# Nanobody mutations against an MmcQ/YjbR family DNA-binding protein

Target, an MmcQ/YjbR family DNA-binding protein: MTFQETISAYIQERYQITPDFPFKKHPDYLVFRHPRNAKWFALIMPLDAQLLGATENKQLTILTVKLAPELIALLKNQPGYFPAYHMNKEHWLSLSEEIPLSQVFSFIDESYQRSY

Starting nanobody, numbered sequentially along the chain: DVQLVESGGGSVQAGGSLRLSCAASGKRLYDLTAGWFRQAPGKEREGVAAGVLAGDSTYYADSVKGRFTVSLDNAENTVYLQMNSLKPEDTALYYCAATTDLFITRIRPKSFAYWGQGTQVTVSS

Backbone model:
């Protein structure tokens, strides 16, 4: 399963939430909304790695989630993590599929709780 | 197809507070990039605070950081601007604005498609 498919299956099984595709110029970008208030808690964006500061053109799929600002400050410079792409960098963090899935799922759960 | 109606403007002494409201119809604000601009007499319209409301991803002008806060009441489809510690230089006509583009990189008037009529804020010394 792809990174996107793995995340979508986790969120579907745990929260019974299907994604929205609200980006007309980026129809392959998707969001997951908290059912209580419709706020975003996870974004999945297949994008060119150069948008994250890489020197080579290659496609990455990133997950972007809300985390505590203290945790973001600790992680943002570690391998596989990036300052949030276009989202508020104080409250959001982007990560790639090289991050172990157990950590990925834990961050999704934290983001869900932080969105109420 | 989106209508925006501002309210809550008025006159206040320096150091005071006001809360502006912008009620939207036609589209849900949590599907939009939305926020606030202002225009003082003889000056260009400038971005005050705007962002993707559903993502809690709001950017603030440096001149208002720490003093102004944007919030969304999703049930009422209304975005607020809480303005604290007001200064005379905050005197302006304040506009609510929105766009369907969720990836704007700068808060520029030309990036926004929907506009309210404006509400006046006057801060006296």
């Amino acid at each position: 399963m792809t990174f996107q498919e793995t995340i979508s299956a986790y969120i579907q099984e745990r929260y019974q939430i299907t994604p929205d595709f609200p980006f007309k110029k980026h129809p392959d970008y998707l969001v997951f909304r908290h059912p209580r208030n419709a706020k975003w808690f996870a974004l999945i964006m297949p994008l060119d790695a150069q948008l994250l500061g890489a020197t080579e053109n290659k496609q990455l799929t990133i997950l972007t989630v809300k985390l505590a600002p203290e945790l973001i400050a600790l992680l943002k410079n570690q391998p596989g993590y990036f300052p949030a792409y276009h989202m508020n960098k104080e409250h959001w963090l982007s990560l790639s599929e090289e991050i172990p899935l157990s950590q990925v799922f834990s961050f999704i759960d934290e983001s869900y709780q932080r969105s109420y | 197809d989106v209508q925006l109606v501002e309210s809550g403007g008025g006159s206040v002494q320096a150091g005071g507070s006001l809360r502006l409201s912008c009620a939207a119809s036609g589209k849900r604000l949590y599907d939009l990039t939305a926020g606030w601009f202002r225009q003082a007499p003889g000056k260009e319209r400038e971005g005050v605070a705007a962002g993707v409301l559903a993502g809690d991803s709001t950017y603030y002008a440096d001149s208002v950081k720490g003093r102004f806060t944007v919030s969304l009441d999703n049930a009422e489809n209304t975005v607020y601007l809480q303005m604290n510690s007001l200064k005379p230089e905050d005197t302006a006509l304040y506009y609510c604005a929105a766009t369907t583009d969720l990836f704007i990189t700068r808060i520029r008037p030309k990036s926004f498609a929907y506009w309210g009529q404006g509400t006046q804020v006057t801060v006296s010394s």

All structures and outcomes here were predicted rather than measured, and experiments might disagree.

## Arginine in place of Ser57

Mutant: arginine in place of the binder's Ser57; predicted classification: affinity-reducing. The serine, in CDR2, had hydrogen-bonded to the backbone of target Asn88. Arginine instead lay against target His86 and bonded to its backbone, while binder Tyr59 lost its own bond to that backbone. Binder Lys27 also came near the like-charged target Lys24. The longer side chain seemed to displace interactions rather than add to them, and the starting design remained the incumbent, the best design so far.

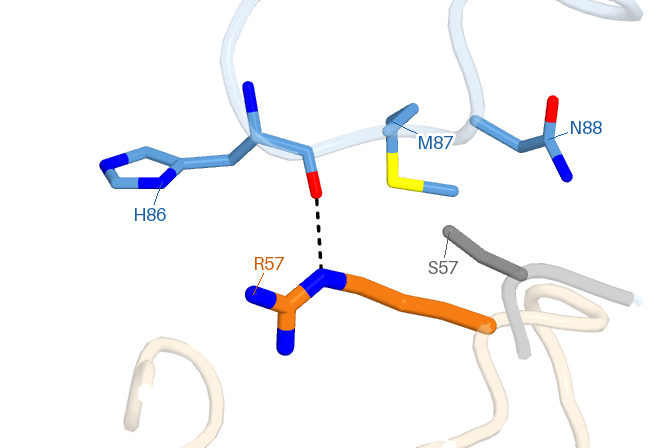
Arginine in place of Ser57, with the old side chain in gray, the new one in orange, and target His86, Met87 and Asn88 in blue. Each close-up shows one of several predicted models, with close polar atoms joined by dashes; the text counts only contacts that most of the models share.

## Arginine in place of Val52, lysine in place of Arg106

Arginine in place of Val52, together with lysine in place of Arg106, was a large loss for predicted binding. The binder's Val52, in CDR2, had rested against target Trp40, whereas its Arg106, in CDR3, had no steady partner. The mutant could not be placed reliably on the target. A poor fit of arginine within this CDR2 was the likelier cause, although the pair alone could not establish that.

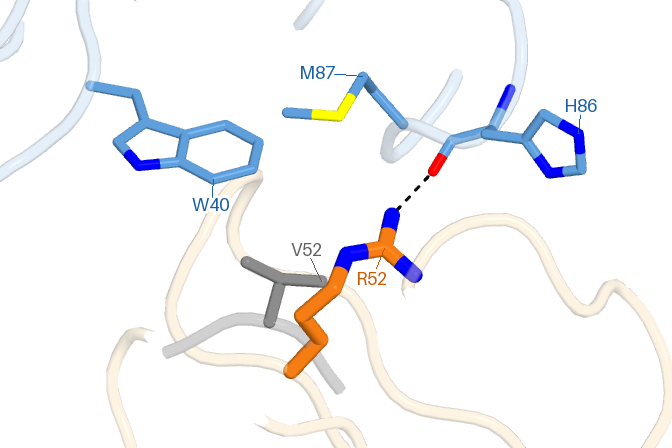
Arginine in place of Val52, beside target Trp40, His86 and Met87.

## Glutamate in place of Ser57

When glutamate was introduced in place of the incumbent's Ser57, predicted binding declined. The serine's bond to the backbone of target Asn88 gave way to contact with that residue and hydrogen bonds to both it and target Trp92. However, binder Val52 left target Trp40, and binder Gly55 and Tyr59 lost their bonds to target Trp92 and His86. The local gains apparently cost too much elsewhere in CDR2.

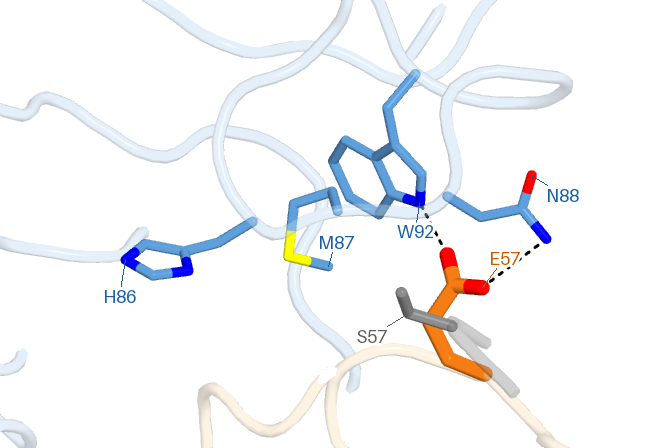
Glutamate in place of Ser57, with target His86, Met87, Asn88 and Trp92.

## Phenylalanine in place of Asp31

The computed outcome of phenylalanine in place of the binder's Asp31 was a greatly destabilized complex. This CDR1 aspartate had formed a salt bridge with target Arg33, and the mutant had no dependable binding orientation. A bulky, uncharged ring cannot supply a carboxylate's charge, which suggested that the bridge helped to anchor the nanobody.

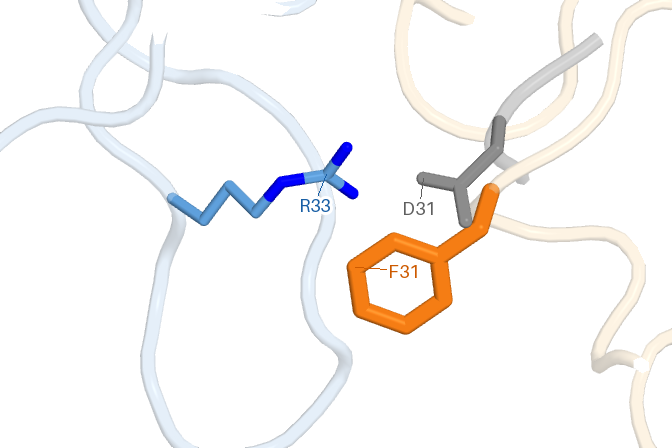
Phenylalanine in place of Asp31, next to target Arg33.

## Lysine in place of Leu102

The mutant with lysine in place of Leu102 was expected to bind far more weakly than the incumbent. The binder's leucine, in CDR3, had nestled against target Pro22, Phe23 and Trp40. With lysine, no convincing complex emerged. That nonpolar patch probably offered a charged amino group little in return for giving up its water.

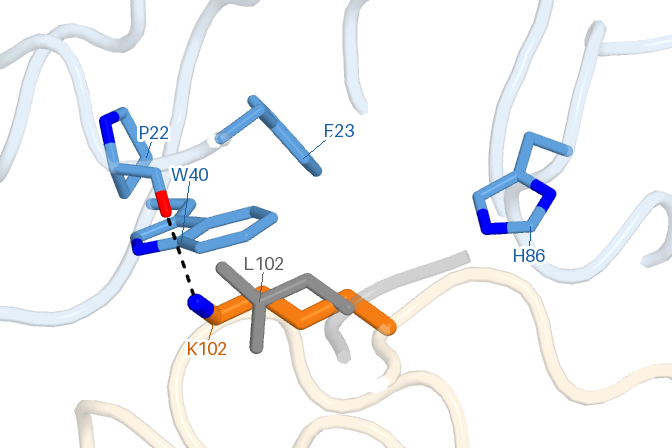
Lysine in place of Leu102, among target Pro22, Phe23, Trp40 and His86.

## Threonine in place of Asp31, phenylalanine in place of Ser57

Threonine in place of the binder's Asp31, with phenylalanine in place of its Ser57, amounted to a major downgrade to modelled binding. The original residues had engaged target Arg33 and the backbone of target Asn88, but the mutant's placement was too uncertain to assign new contacts. Loss of the salt bridge was again a plausible cause, though the ring at position 57 could have contributed.

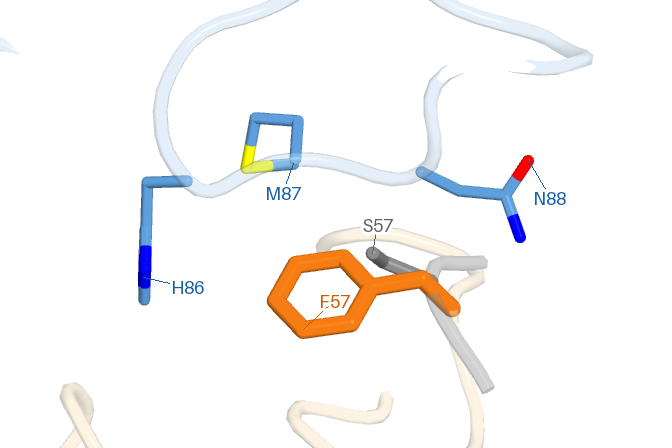
Phenylalanine in place of Ser57, near target His86, Met87 and Asn88.

## Methionine in place of Phe103

Mutant: methionine in place of the binder's Phe103; predicted classification: affinity-enhancing. The CDR3 phenylalanine had touched target Phe23, His26, Tyr29, Met45 and His86, of which methionine kept Phe23, Tyr29 and His86. The contacts alone did not explain the gain. Perhaps a flexible, nonpolar chain fitted between these aromatic residues more comfortably than a rigid ring. This mutant became the incumbent, and Met103 was carried forward.

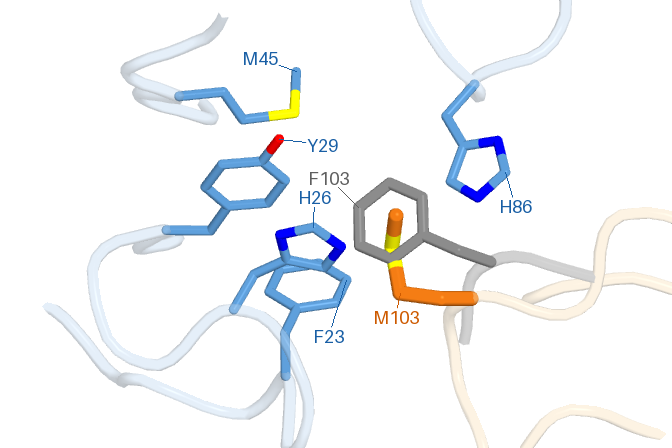
Methionine in place of Phe103, with target Phe23, His26, Tyr29, Met45 and His86.

## Tryptophan in place of Arg28, glutamate in place of Thr100

Tryptophan in place of Arg28, with glutamate in place of Thr100, was a severe loss for computed binding. Neither the binder's Arg28, in CDR1, nor its Thr100, in CDR3, had held a steady contact with the target, and the mutant could not be positioned with confidence. Contacts therefore gave no explanation, though altered bulk and charge may have disturbed the loops.

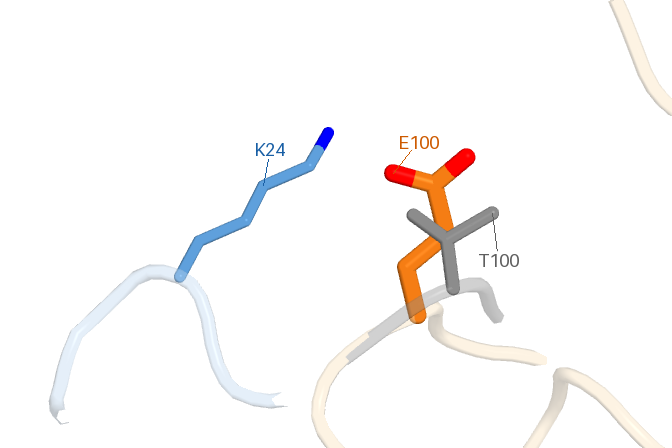
Glutamate in place of Thr100, near target Lys24.

## Arginine in place of Val52

When arginine alone was introduced in place of the incumbent's Val52, predicted binding declined sharply. Where valine had sat against target Trp40, the mutant gave no trustworthy arrangement to inspect. This mutation was thus enough to disrupt the modelled complex, possibly because the surrounding CDR2, as it then stood, could not accommodate a long, charged side chain.

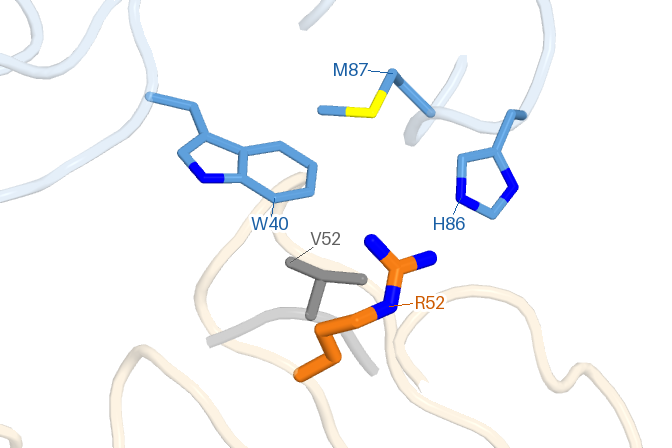
Arginine in place of Val52, with target Trp40, His86 and Met87.

## Lysine in place of Arg106

The predicted outcome of lysine in place of the binder's Arg106 was a complex of about the same stability. Neither side chain engaged the target consistently, and the exchange preserved the positive charge. This supported the inference that position 52 had caused the earlier loss when the two mutations were paired. The incumbent kept Arg106.

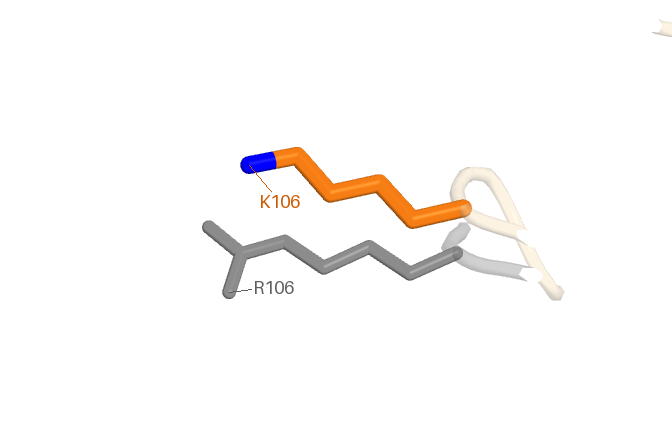
Lysine in place of Arg106, with no target residue close enough to be drawn.

## Tyrosine in place of Gly55

The mutant with tyrosine in place of the binder's Gly55 was expected to bind more weakly than the incumbent. This CDR2 glycine had hydrogen-bonded through its backbone to target Trp92. Tyrosine instead leaned on target Trp40, Met87 and Trp92, while binder Val52 parted from target Trp40 and binder Ser57 and Tyr59 lost their bonds to the target's backbone. As with glutamate at position 57, a larger residue seemed to gain contacts at its neighbors' expense.

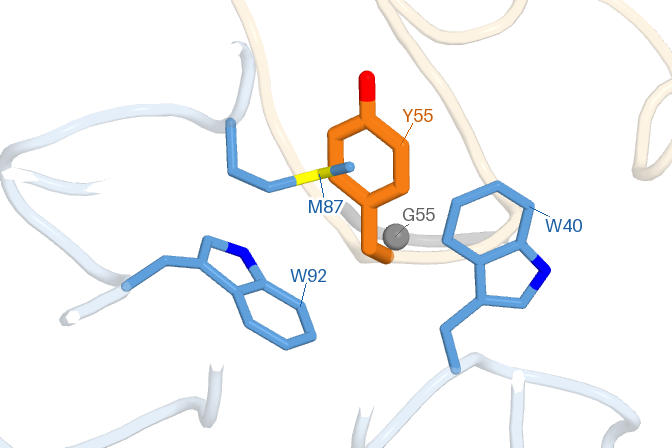
Tyrosine in place of Gly55, with target Trp40, Met87 and Trp92.

## Tryptophan in place of Arg28, arginine in place of Val52

Tryptophan in place of the binder's Arg28, with arginine in place of its Val52, was a steep downgrade to predicted binding. Of the original pair, only valine had a steady partner, target Trp40, and the mutant found no reliable orientation. Arginine at position 52 had already done comparable damage alone, and tryptophan did not rescue it.

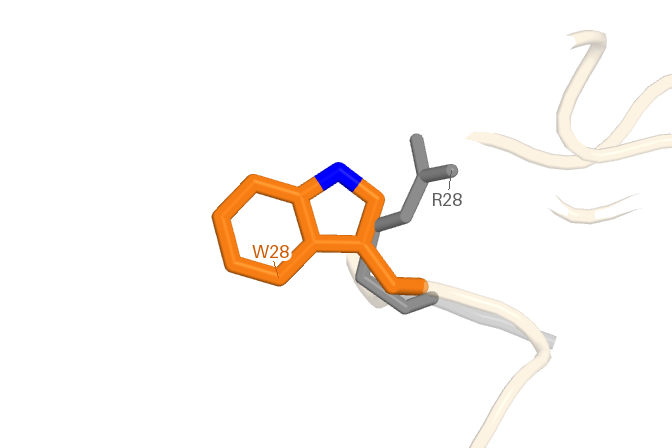
Tryptophan in place of Arg28, with the mutant laid onto the earlier design's pose and no target residue near enough to draw.

## Tryptophan in place of Arg28, asparagine in place of Leu53

Mutant: tryptophan in place of the binder's Arg28 and asparagine in place of its Leu53; predicted classification: strongly affinity-reducing. Like Arg28, the CDR2 leucine had no lasting contact with the target, and the mutant's placement was unresolved, so contacts could not account for the loss. Every mutant carrying Trp28 had fared badly, which cast suspicion on it, but each had also carried a second mutation.

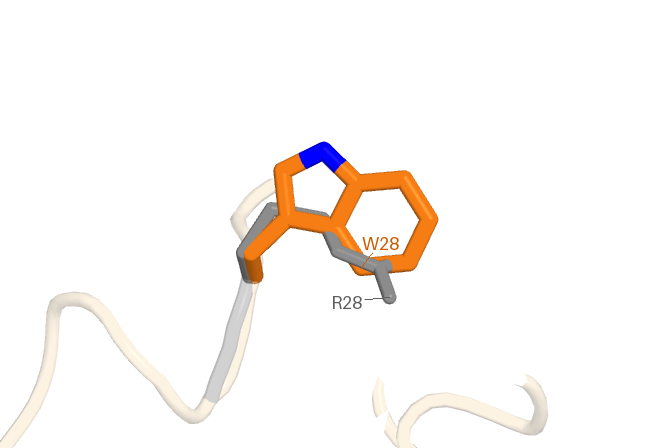
Tryptophan in place of Arg28, with this mutant superimposed on the earlier design's pose and no target residue within drawing range.

## Glutamate in place of Thr100, valine in place of Leu102

Glutamate in place of the binder's Thr100, with valine in place of its Leu102, was a loss for modelled binding. Threonine had lacked a steady partner, and glutamate only grazed target Lys24. Valine kept leucine's contacts with target Phe23 and Trp40 and added a hydrogen bond from its backbone to target His86, but it no longer reached target Pro22. The shorter side chain may have covered the nonpolar patch less well, although the two mutations' effects could not be separated.

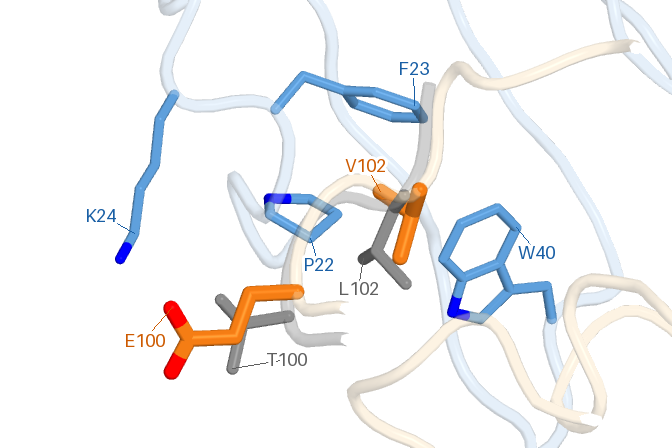
Valine in place of Leu102 and glutamate in place of Thr100, with target Pro22, Phe23, Lys24 and Trp40.

## Arginine in place of Val52, leucine in place of Ser57

When the incumbent received arginine in place of Val52 and leucine in place of Ser57, predicted binding improved. Arginine preserved valine's contact with target Trp40 and added a hydrogen bond to the backbone of target His86. Leucine gave up serine's bond to target Asn88 and settled against target His86 and Met87.

The nanobody also shifted. Its Tyr30 now lay against target Lys39 and Trp40 and bonded to the latter's backbone. In exchange, binder Ala54 and Gly55 lost their backbone hydrogen bonds to target Trp40 and Trp92, and binder Asp56 no longer rested on target Lys39.

Arginine alone had been highly damaging in this same background, so its effect depended on position 57. Leucine perhaps favored an orientation that gave arginine room, but it was never tried alone, and the credit belonged to the pair. Both mutations were carried forward in the new incumbent.

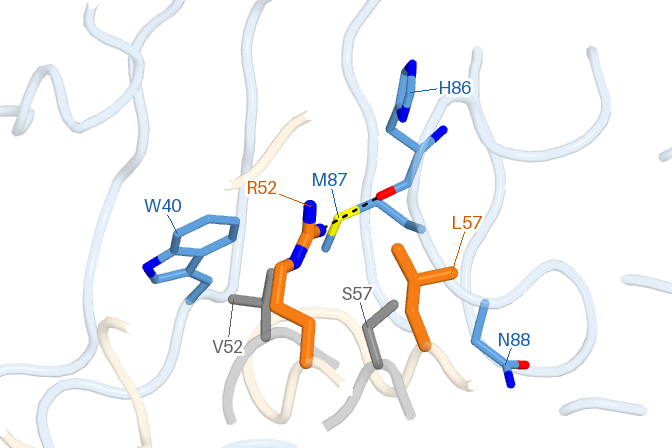
Leucine in place of Ser57 and arginine in place of Val52, with target Trp40, His86, Met87 and Asn88.

## Leucine in place of Ala54, glutamate in place of Asp101

The computed outcome of leucine in place of Ala54 and glutamate in place of Asp101 was a severely destabilized complex. The binder's Ala54, in CDR2, had touched target Trp40, and its Asp101, in CDR3, had formed a salt bridge with target Lys25. The mutant yielded no credible bound structure. Leucine may have crowded the tryptophan, or the longer acid may have misplaced its charge.

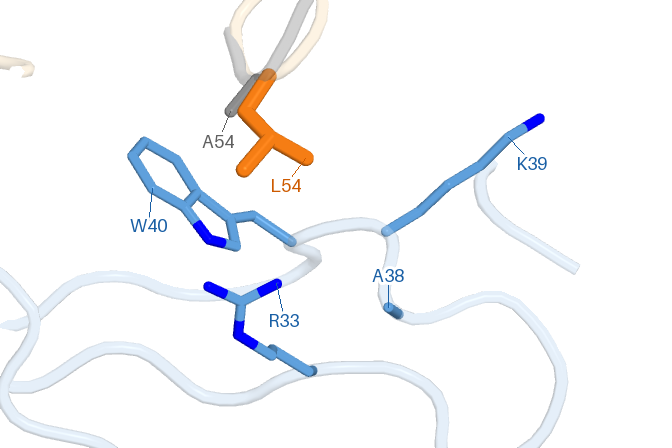
Leucine in place of Ala54, with target Arg33, Ala38, Lys39 and Trp40.

## Isoleucine in place of Leu29, serine in place of Arg108

The mutant with isoleucine in place of Leu29 and serine in place of Arg108 was expected to bind more tightly than the incumbent. These binder positions, in CDR1 and CDR3 respectively, made no steady contact with the target before or after, so contacts did not explain the improvement. An indirect effect of either on loop shape was possible. This mutant became the incumbent, with both mutations retained.

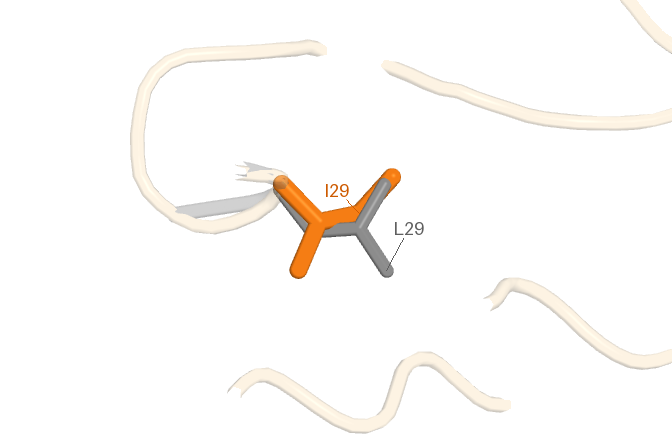
Isoleucine in place of Leu29, with no target residue close enough to appear.

## Tyrosine in place of Asp31, proline in place of Ala54

Tyrosine in place of the binder's Asp31, with proline in place of its Ala54, was a major downgrade to predicted binding. The salt bridge to target Arg33 disappeared, and tyrosine merely brushed that residue and target Ala38. Proline still met target Trp40, as alanine had. Binder Tyr30 gained a bond to the backbone of target Ala38 but left target Lys39, and binder Asp56 lost its bond to target Trp92. The missing bridge fitted the earlier losses at position 31, although proline could also have strained CDR2.

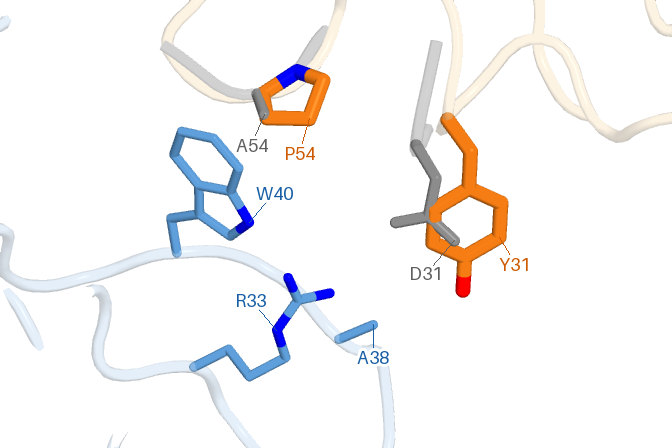
Proline in place of Ala54 and tyrosine in place of Asp31, with target Arg33, Ala38 and Trp40.

## The final design and what the predictions favored

The best design carried isoleucine in place of Leu29, arginine in place of Val52, leucine in place of Ser57, methionine in place of Phe103 and serine in place of Arg108. It was predicted to bind far better than the starting nanobody, with a confidently modelled interface.

Final nanobody: DVQLVESGGGSVQAGGSLRLSCAASGKRIYDLTAGWFRQAPGKEREGVAAGRLAGDLTYYADSVKGRFTVSLDNAENTVYLQMNSLKPEDTALYYCAATTDLMITRISPKSFAYWGQGTQVTVSS

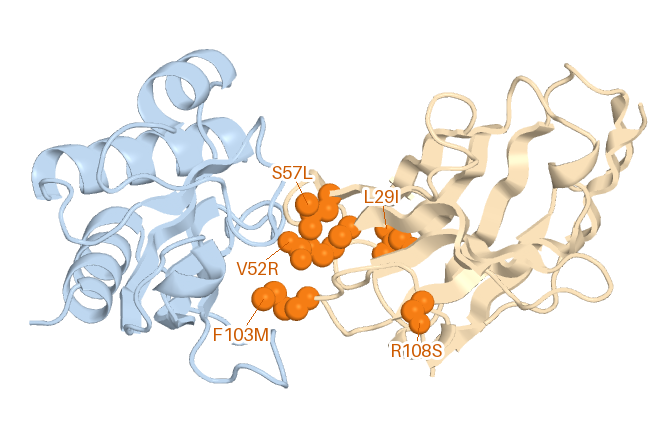
The whole final complex, with the target in pale blue, the binder in pale orange, and side chains that differ from the start as orange spheres.

In CDR1, the predictions favored aspartate at binder position 31, opposite target Arg33, with binder Tyr30 lying against target Lys39 and Trp40. In CDR3, they favored nonpolar side chains: leucine at 102 against target Phe23 and Trp40, and methionine at 103 among target Phe23, Tyr29, Tyr85 and His86.

In CDR2, they favored arginine at 52 together with leucine at 57, a pair spanning target Trp40, His86 and Met87. Between them, the binder kept small residues, with Ala54 on target Trp40 and Gly55 bonded backbone to backbone with target Asn88. Its acidic Asp56 bridged to target Lys66 and bonded to target Asn88 and Trp92.

The predictions argued against removing the acid at binder position 31, placing a positive charge at 102, adding a bulky ring at 55, or introducing a long, charged residue alone at 52 or 57. Tryptophan at 28, glutamate at 100 and replacements for Ala54 were also suspect, although none was tested alone.